Reshaping a minibinder against a bacterial killer protein

An arginine stood out from a helix of the target, the bacterial plasmid maintenance system killer protein, its long, charged side chain surrounded by small alanines, a serine and an isoleucine. A 63-residue minibinder was modelled against this patch and altered one variant at a time. All structures and binding effects described here were computed, and none was measured.

Target sequence: MYNFRNKATEDINYGRATKNSLKLLPKTLHQKAQIKLARISAATSLADLRELRGNRLETLRGDREGQYSIRLNDQYRICFQWLEDNAYDVEIIDYHD

Starting binder: MKDYRKFSEAELVAEYNRVKRAYKRHLRRKGIDADSPEGIALIQEYGAVLRELMALYDEKKAQ

Structure prediction before any mutation:
């Protein structure tokens, strides 16, 4: 995993319970997010992520065209760009569907 | 889970590589689910090592 789009996502990934990290994602979801982020970090291809059925790996449209997402729960997703063997601009977003 | 707070930086780097490799081997087995108890334990250990490495680097930046 190369970088994060914002500090709040980075803080969640490294277990830093900062004001912005808690505003971005409820504390009760931080461990689940860390598991999903670690899976992105450990992956060497999108196929590694696609084989994990619970991820619901999707390509995004509109303002996020060219990005991918995996599901955290019904409300939140982790978005990223993918190039070769790495994830870029990793971001947790509030994604009500 | 091991107590990674007791590991040196070199030991943490070695452990990071070991756990990452073990996790990838687990995922390559046919019929194995990443959400199995083994898969979850491996990925949690990988995350714990990374968090401790980052804590060490944050301490170095603060000096």
């Amino acid at each position: 995993m190369y970088n994060f789009r914002n500090k709040a996502t980075e803080d969640i990934n490294y277990g830093r319970a900062t004001k912005n990290s808690l505003k971005l994602l409820p504390k009760t979801l931080h461990q689940k997010a860390q598991i999903k982020l670690a899976r992105i970090s450990a992956a060497t291809s999108l196929a590694d992520l696609r084989e994990l059925r619970g991820n619901r790996l999707e390509t995004l449209r509109g303002d996020r065209e060219g990005q991918y997402s995996i599901r955290l729960n019904d409300q939140y997703r982790i978005c990223f760009q993918w190039l070769e063997d790495n994830a870029y601009d990793v971001e947790i977003i509030d994604y009500h569907d | 889970m091991k107590d990674y707070r007791k590991f040196s930086e070199a030991e943490l780097v070695a452990e990071y590589n070991r756990v990452k490799r073990a996790y990838k081997r687990h995922l390559r087995r046919k019929g194995i689910d990443a959400d199995s108890p083994e898969g979850i334990a491996l990925i949690q250990e990988y995350g714990a090592v990374l968090r401790e490495l980052m804590a060490l680097y944050d301490e170095k930046k603060a000096q």

In the starting model, a loop of the binder met that arginine, Arg39, through a salt bridge from Asp35 and a backbone hydrogen bond from Ala34. The binder's first helix set Tyr23 and Lys24 against the target's Ala42 and Thr44. Its second helix ran across the target's Ile35, Ala38 and Ser41 and on to Tyr14. Each variant was built on the best design so far, called the template.

The Lys24His/Met54Leu variant, modelled with the target, was seemingly a much stronger binder. Binder Lys24 had rested against the target's Thr44, whereas histidine hydrogen-bonded to the backbone of Ala42. Leu54 lay against the target's Tyr14, as methionine had. Elsewhere, binder Ile40 reached Ile35, Tyr46 left Ala38 and moved its hydrogen bond to the backbone of Ser41, and Asp58 lost a salt bridge to the target's Arg16. Both new side chains are less flexible, which may have helped, but neither could be credited alone. This pair became the template.

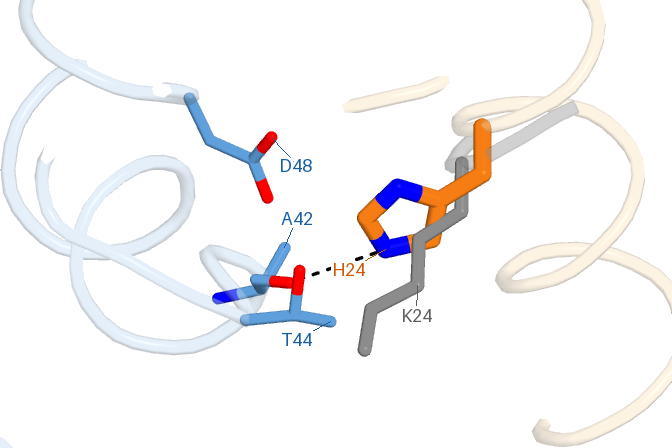
Lys24His near the target's Ala42, Thr44 and Asp48, with the old side chain in gray, the new one in orange and target residues in blue. The close-ups each come from a single predicted structure, whose polar contacts are dashed; the text goes by what most predictions agree on, which may be fewer bonds.

Against the template, Gln44Trp lost heavily on predicted affinity. The glutamine, on the binder's second helix, had touched the target's Ile35. With tryptophan the complex could not be modelled reliably, perhaps because the rigid double ring needed more room than was available.

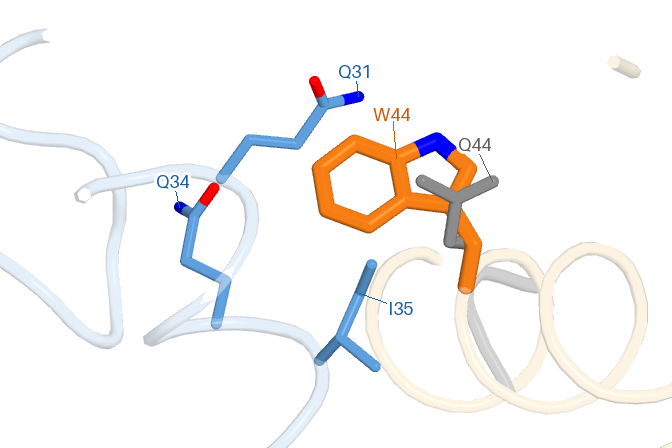
Gln44Trp beside the target's Gln31, Gln34 and Ile35.

Following Asp35Gln/Leu54Ala, the complex showed severely impaired binding in the calculations, and no dependable arrangement emerged. Glutamine removed the binder's charge opposite Arg39, while alanine shortened the side chain facing Tyr14. This variant alone could not apportion the blame.

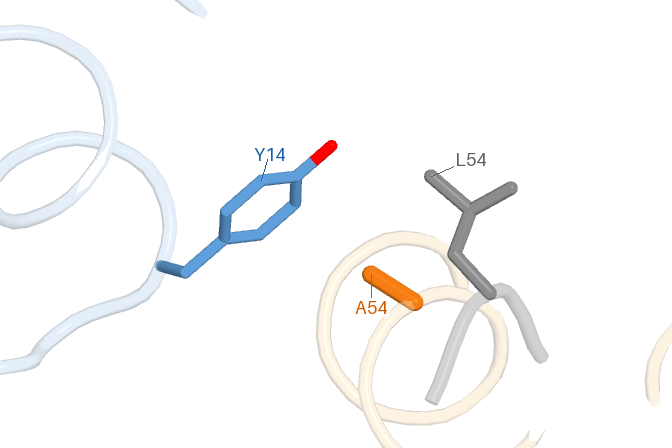
Leu54Ala next to the target's Tyr14.

What Leu54Ala produced by itself was essentially unaltered predicted binding. Alanine still touched the target's Tyr14, while binder Tyr46 regained its earlier hydrogen bond to Ser41 and Asp58 its salt bridge to Arg16. A large side chain seemed optional here, which pointed to Asp35Gln as the likely culprit in the previous pair. The template kept its leucine.

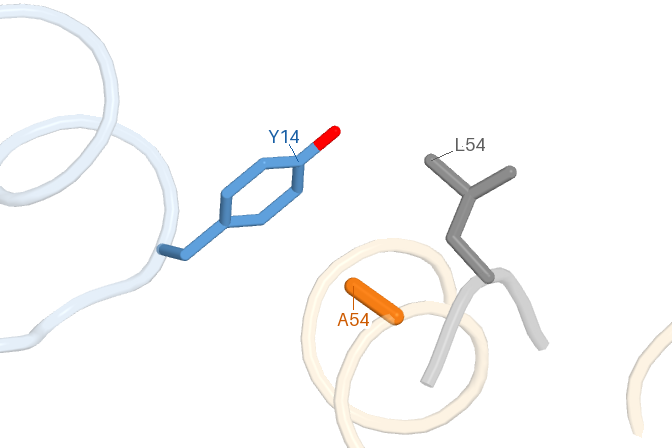
Leu54Ala, made alone, with the target's Tyr14.

Our calculations indicated that Ile32Asp strongly disfavored complex formation. Neither side chain at this binder loop position made a consistent contact with the target, so the contacts offered no explanation. Repulsion from the target's nearby Glu51 was one possibility.

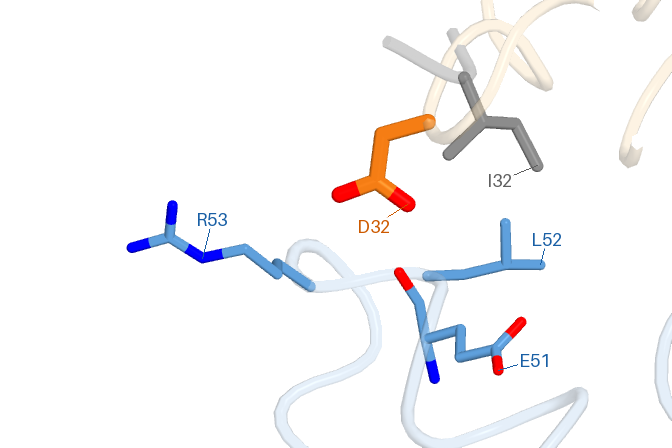
Ile32Asp near the target's Glu51, Leu52 and Arg53.

The binder was next altered by Tyr23Leu, and its predicted grip loosened greatly. The tyrosine had extended from the first helix onto the target's Ala42, and without it the binder found no convincing placement. Alanine offers only a methyl group, so the binder may have needed a ring's reach and breadth to cover it.

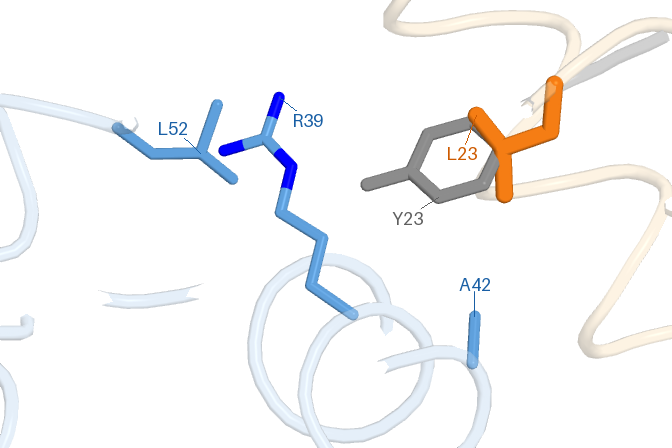
Tyr23Leu, overlaid on the template's pose, with the target's Arg39, Ala42 and Leu52.

Modelled with the target, the Tyr46Arg variant appeared a far weaker binder. Binder Tyr46 had lain over the target's Ser41 and Ala42 and hydrogen-bonded to the serine's backbone. Arginine gave no trustworthy complex. Its flexible, charged chain was probably a poor substitute for a flat ring, particularly near the target's own Arg39.

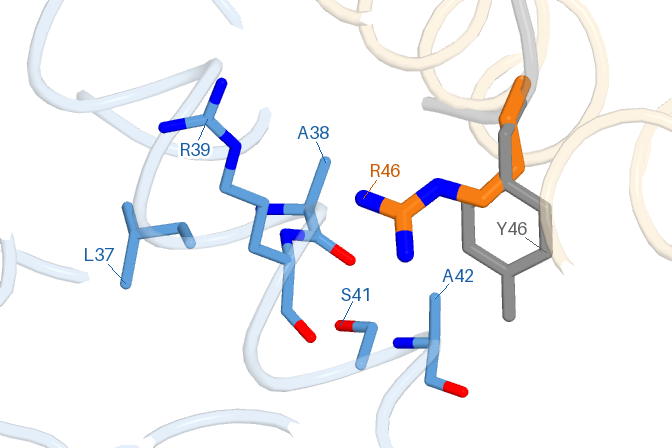
Tyr46Arg, overlaid on the template's pose, with the target's Leu37, Ala38, Arg39, Ser41 and Ala42.

Tyr46Glu also lost to the template by a wide margin on computed affinity, and left the binder's position uncertain. With both charges faring badly, the likelier problem was losing the ring over Ser41 and Ala42, or burying any charge against that surface.

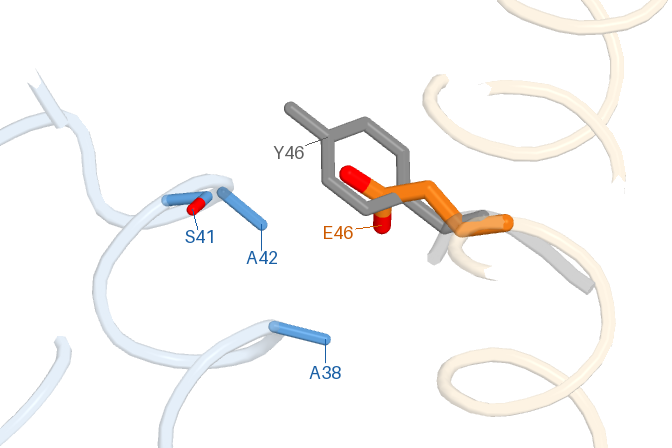
Glu46 in place of Tyr46, overlaid on the template's pose, with the target's Ala38, Ser41 and Ala42.

After Arg51Pro, predicted binding was badly impaired. Arginine had leaned on the target's Tyr14, and proline kept that contact and added a backbone hydrogen bond to it. But the binder shifted: its Lys20 reached the target's Ala42 and Ala43, and His24 met Asp48, while Tyr46 came away from Ser41 and Ala42. Proline may have distorted the second helix, and the new contacts apparently did not make up for the displaced ring.

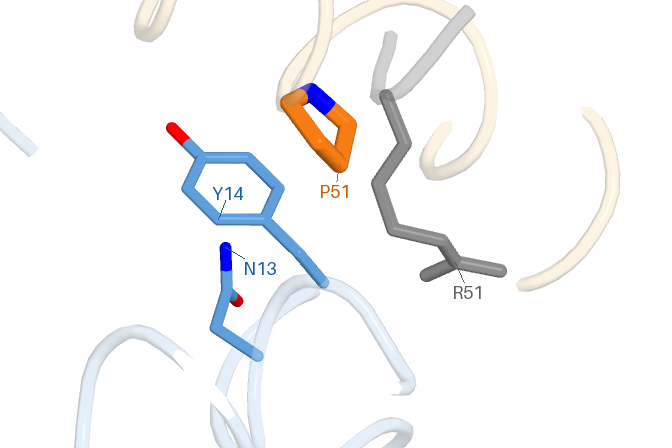
Arg51Pro beside the target's Asn13 and Tyr14.

Leu50Ile produced weaker binding in the model. Both side chains only grazed the target's Ser41, but binder Ile40 lost its contact with Ile35. Isoleucine branches closer to the backbone and may have nudged the second helix out of place.

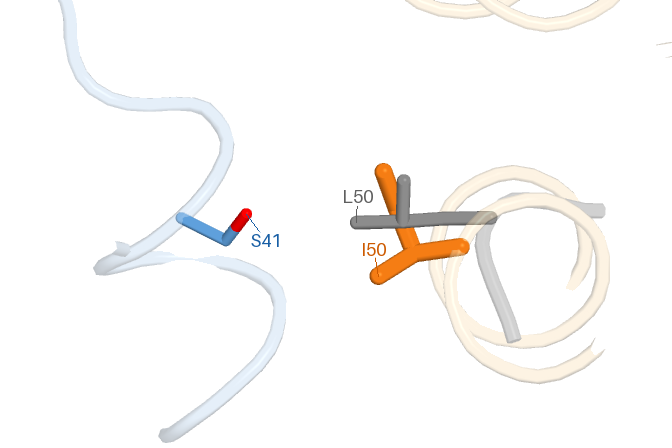
Leu50Ile near the target's Ser41.

The calculations indicated that Tyr46Phe favored complex formation. The ring still covered the target's Ser41 and Ala42, though the hydrogen bond disappeared with the hydroxyl, and binder Lys20 now touched Ala42 too. Taken with the charged variants, this suggested that the ring was the useful part of tyrosine, and that its hydrogen bond had not repaid the cost of taking a hydroxyl out of water. Phe46 joined the template.

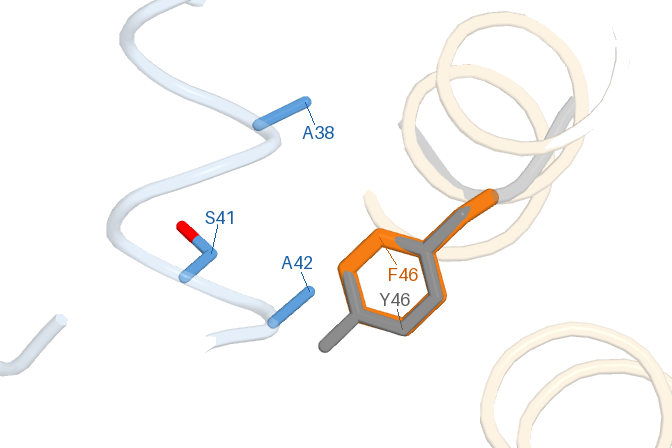
Tyr46Phe against the target's Ala38, Ser41 and Ala42.

With Asp35Ser, the binder's expected grip slackened sharply, and the model settled on no credible complex. Serine is short and neutral and could not reproduce the salt bridge to the target's Arg39. Glutamine had lacked the charge as well, so both results suggested that this pairing anchored the binder's loop.

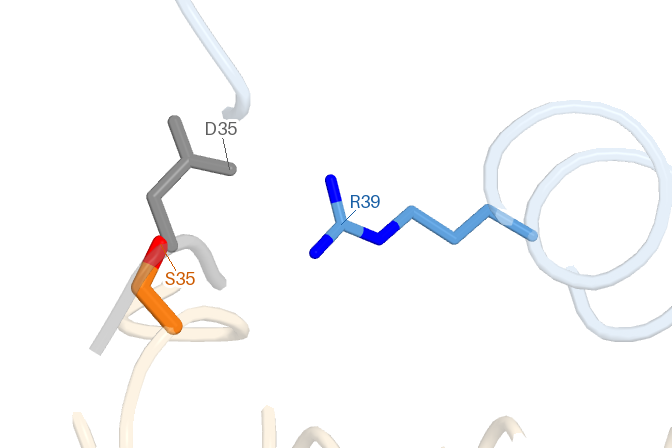
Asp35Ser opposite the target's Arg39.

The Ser8Thr/Ile43Ala variant was seemingly a much weaker binder, with no well-defined docking in the model. Binder Ser8 had made no lasting target contact, whereas Ile43 had nestled against Ala38 and Arg39. A gap left by alanine was the more plausible cause, although the changes were never tested separately.

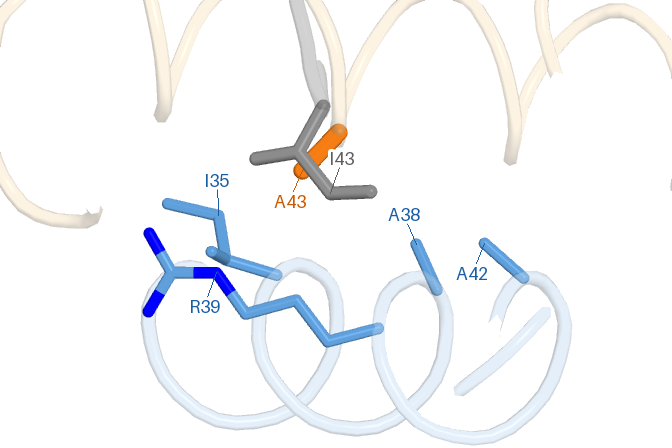
Ile43Ala among the target's Ile35, Ala38, Arg39 and Ala42.

Set against the template, His24Lys/Val49Ile lost badly on predicted affinity. Yet the restored lysine kept the hydrogen bond to the backbone of the target's Ala42, touched and hydrogen-bonded to Thr44, and formed a salt bridge with Asp48. Binder position 49 stayed clear of the target with either side chain. The contacts did not explain the loss: exposed polar pairings may have been worth little, or isoleucine may have disturbed the binder itself.

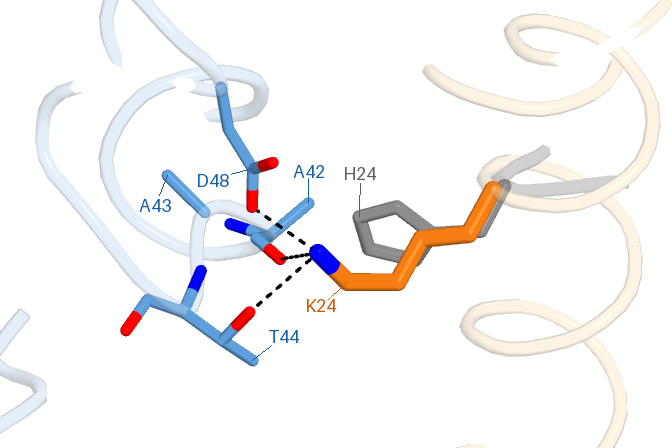
His24Lys with the target's Ala42, Ala43, Thr44 and Asp48.

Following Ile32Asn, the modelled complex showed improved binding. In the current template, binder Ile32 had come to rest on the target's Glu51 and Leu52, and asparagine only brushed them. Reduced contact did not account for a gain, but a small polar residue may have suited the loop's shape and exposure. Since the similarly sized aspartate had fared badly on an earlier template, neutrality seemed to matter. Asn32 was carried forward.

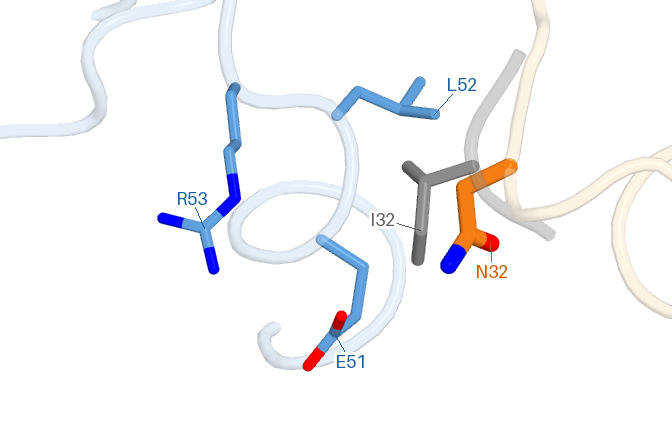
Ile32Asn near the target's Glu51, Leu52 and Arg53.

What Phe46Met produced was far weaker predicted binding, with no reliable model of the complex. Methionine is nonpolar, but it lacks the rigid, flat face that phenylalanine had laid over the target's Ser41 and Ala42. Hydrophobicity alone was apparently insufficient here.

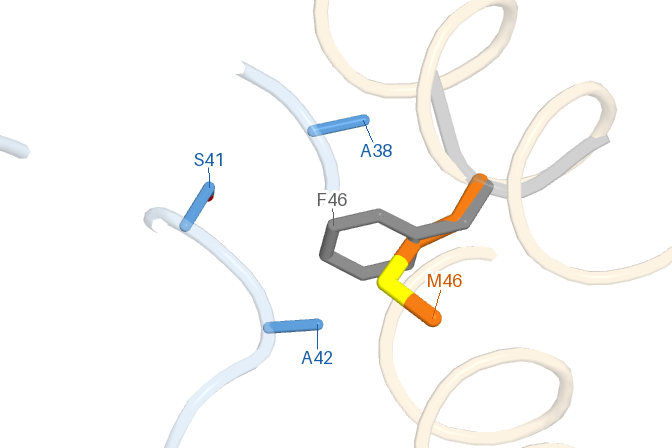
Phe46Met by the target's Ala38, Ser41 and Ala42.

Our calculations found Arg5Ser/Ala55Pro roughly neutral toward complex formation. Binder position 5 had no consistent target contact before or after. Pro55 reached the target's Tyr14, which alanine had not, while Leu54 let go of it, and binder Lys61 touched the target's Tyr2. This proline lay nearer the end of the helix than position 51, which may be why it was tolerated. The template stayed as it was.

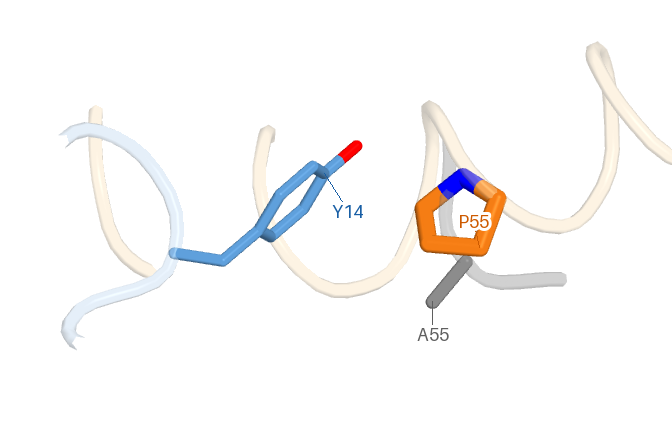
Ala55Pro beside the target's Tyr14, with the old binder overlaid on the new pose.

The best design overall carried Lys24His/Ile32Asn/Tyr46Phe/Met54Leu. It was predicted to bind far better than the starting binder, with a confidently modelled interface.

Final binder: MKDYRKFSEAELVAEYNRVKRAYHRHLRRKGNDADSPEGIALIQEFGAVLRELLALYDEKKAQ

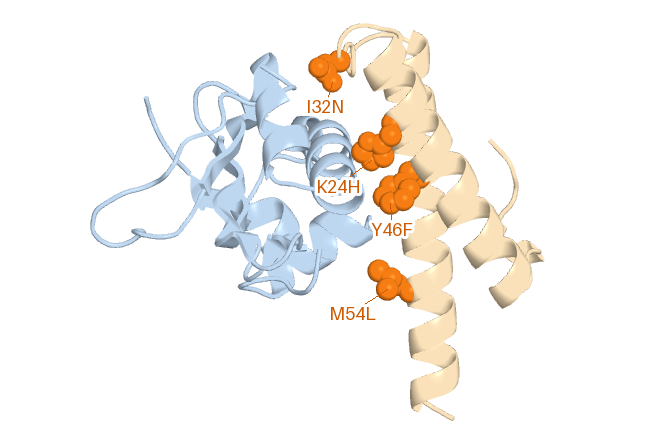
The final complex, with the target in pale blue, the binder in pale orange and the side chains that differ from the start as orange spheres.

For this target, the predictions favored aromatic rings over the small residues Ser41 and Ala42: tyrosine at binder position 23 and, best of those tried, phenylalanine at 46. They favored aspartate at 35 to pair with the target's Arg39, and a neutral, polar asparagine at loop position 32. Histidine at 24, bonded to the target's backbone, and isoleucine at 43, filling the space by Ala38 and Arg39, also looked worth keeping, though that evidence came only from paired changes. The edge by the target's Tyr14 was more forgiving, accepting leucine or alanine at binder position 54.

The predictions argued against removing either ring or the charge at 35, and against aspartate at 32, tryptophan at 44, isoleucine at 50 and proline at 51. Additional hydrogen bonds and salt bridges were no guarantee of better computed binding, which seemed to rest on a close fit around the target's Arg39, Ser41 and Ala42.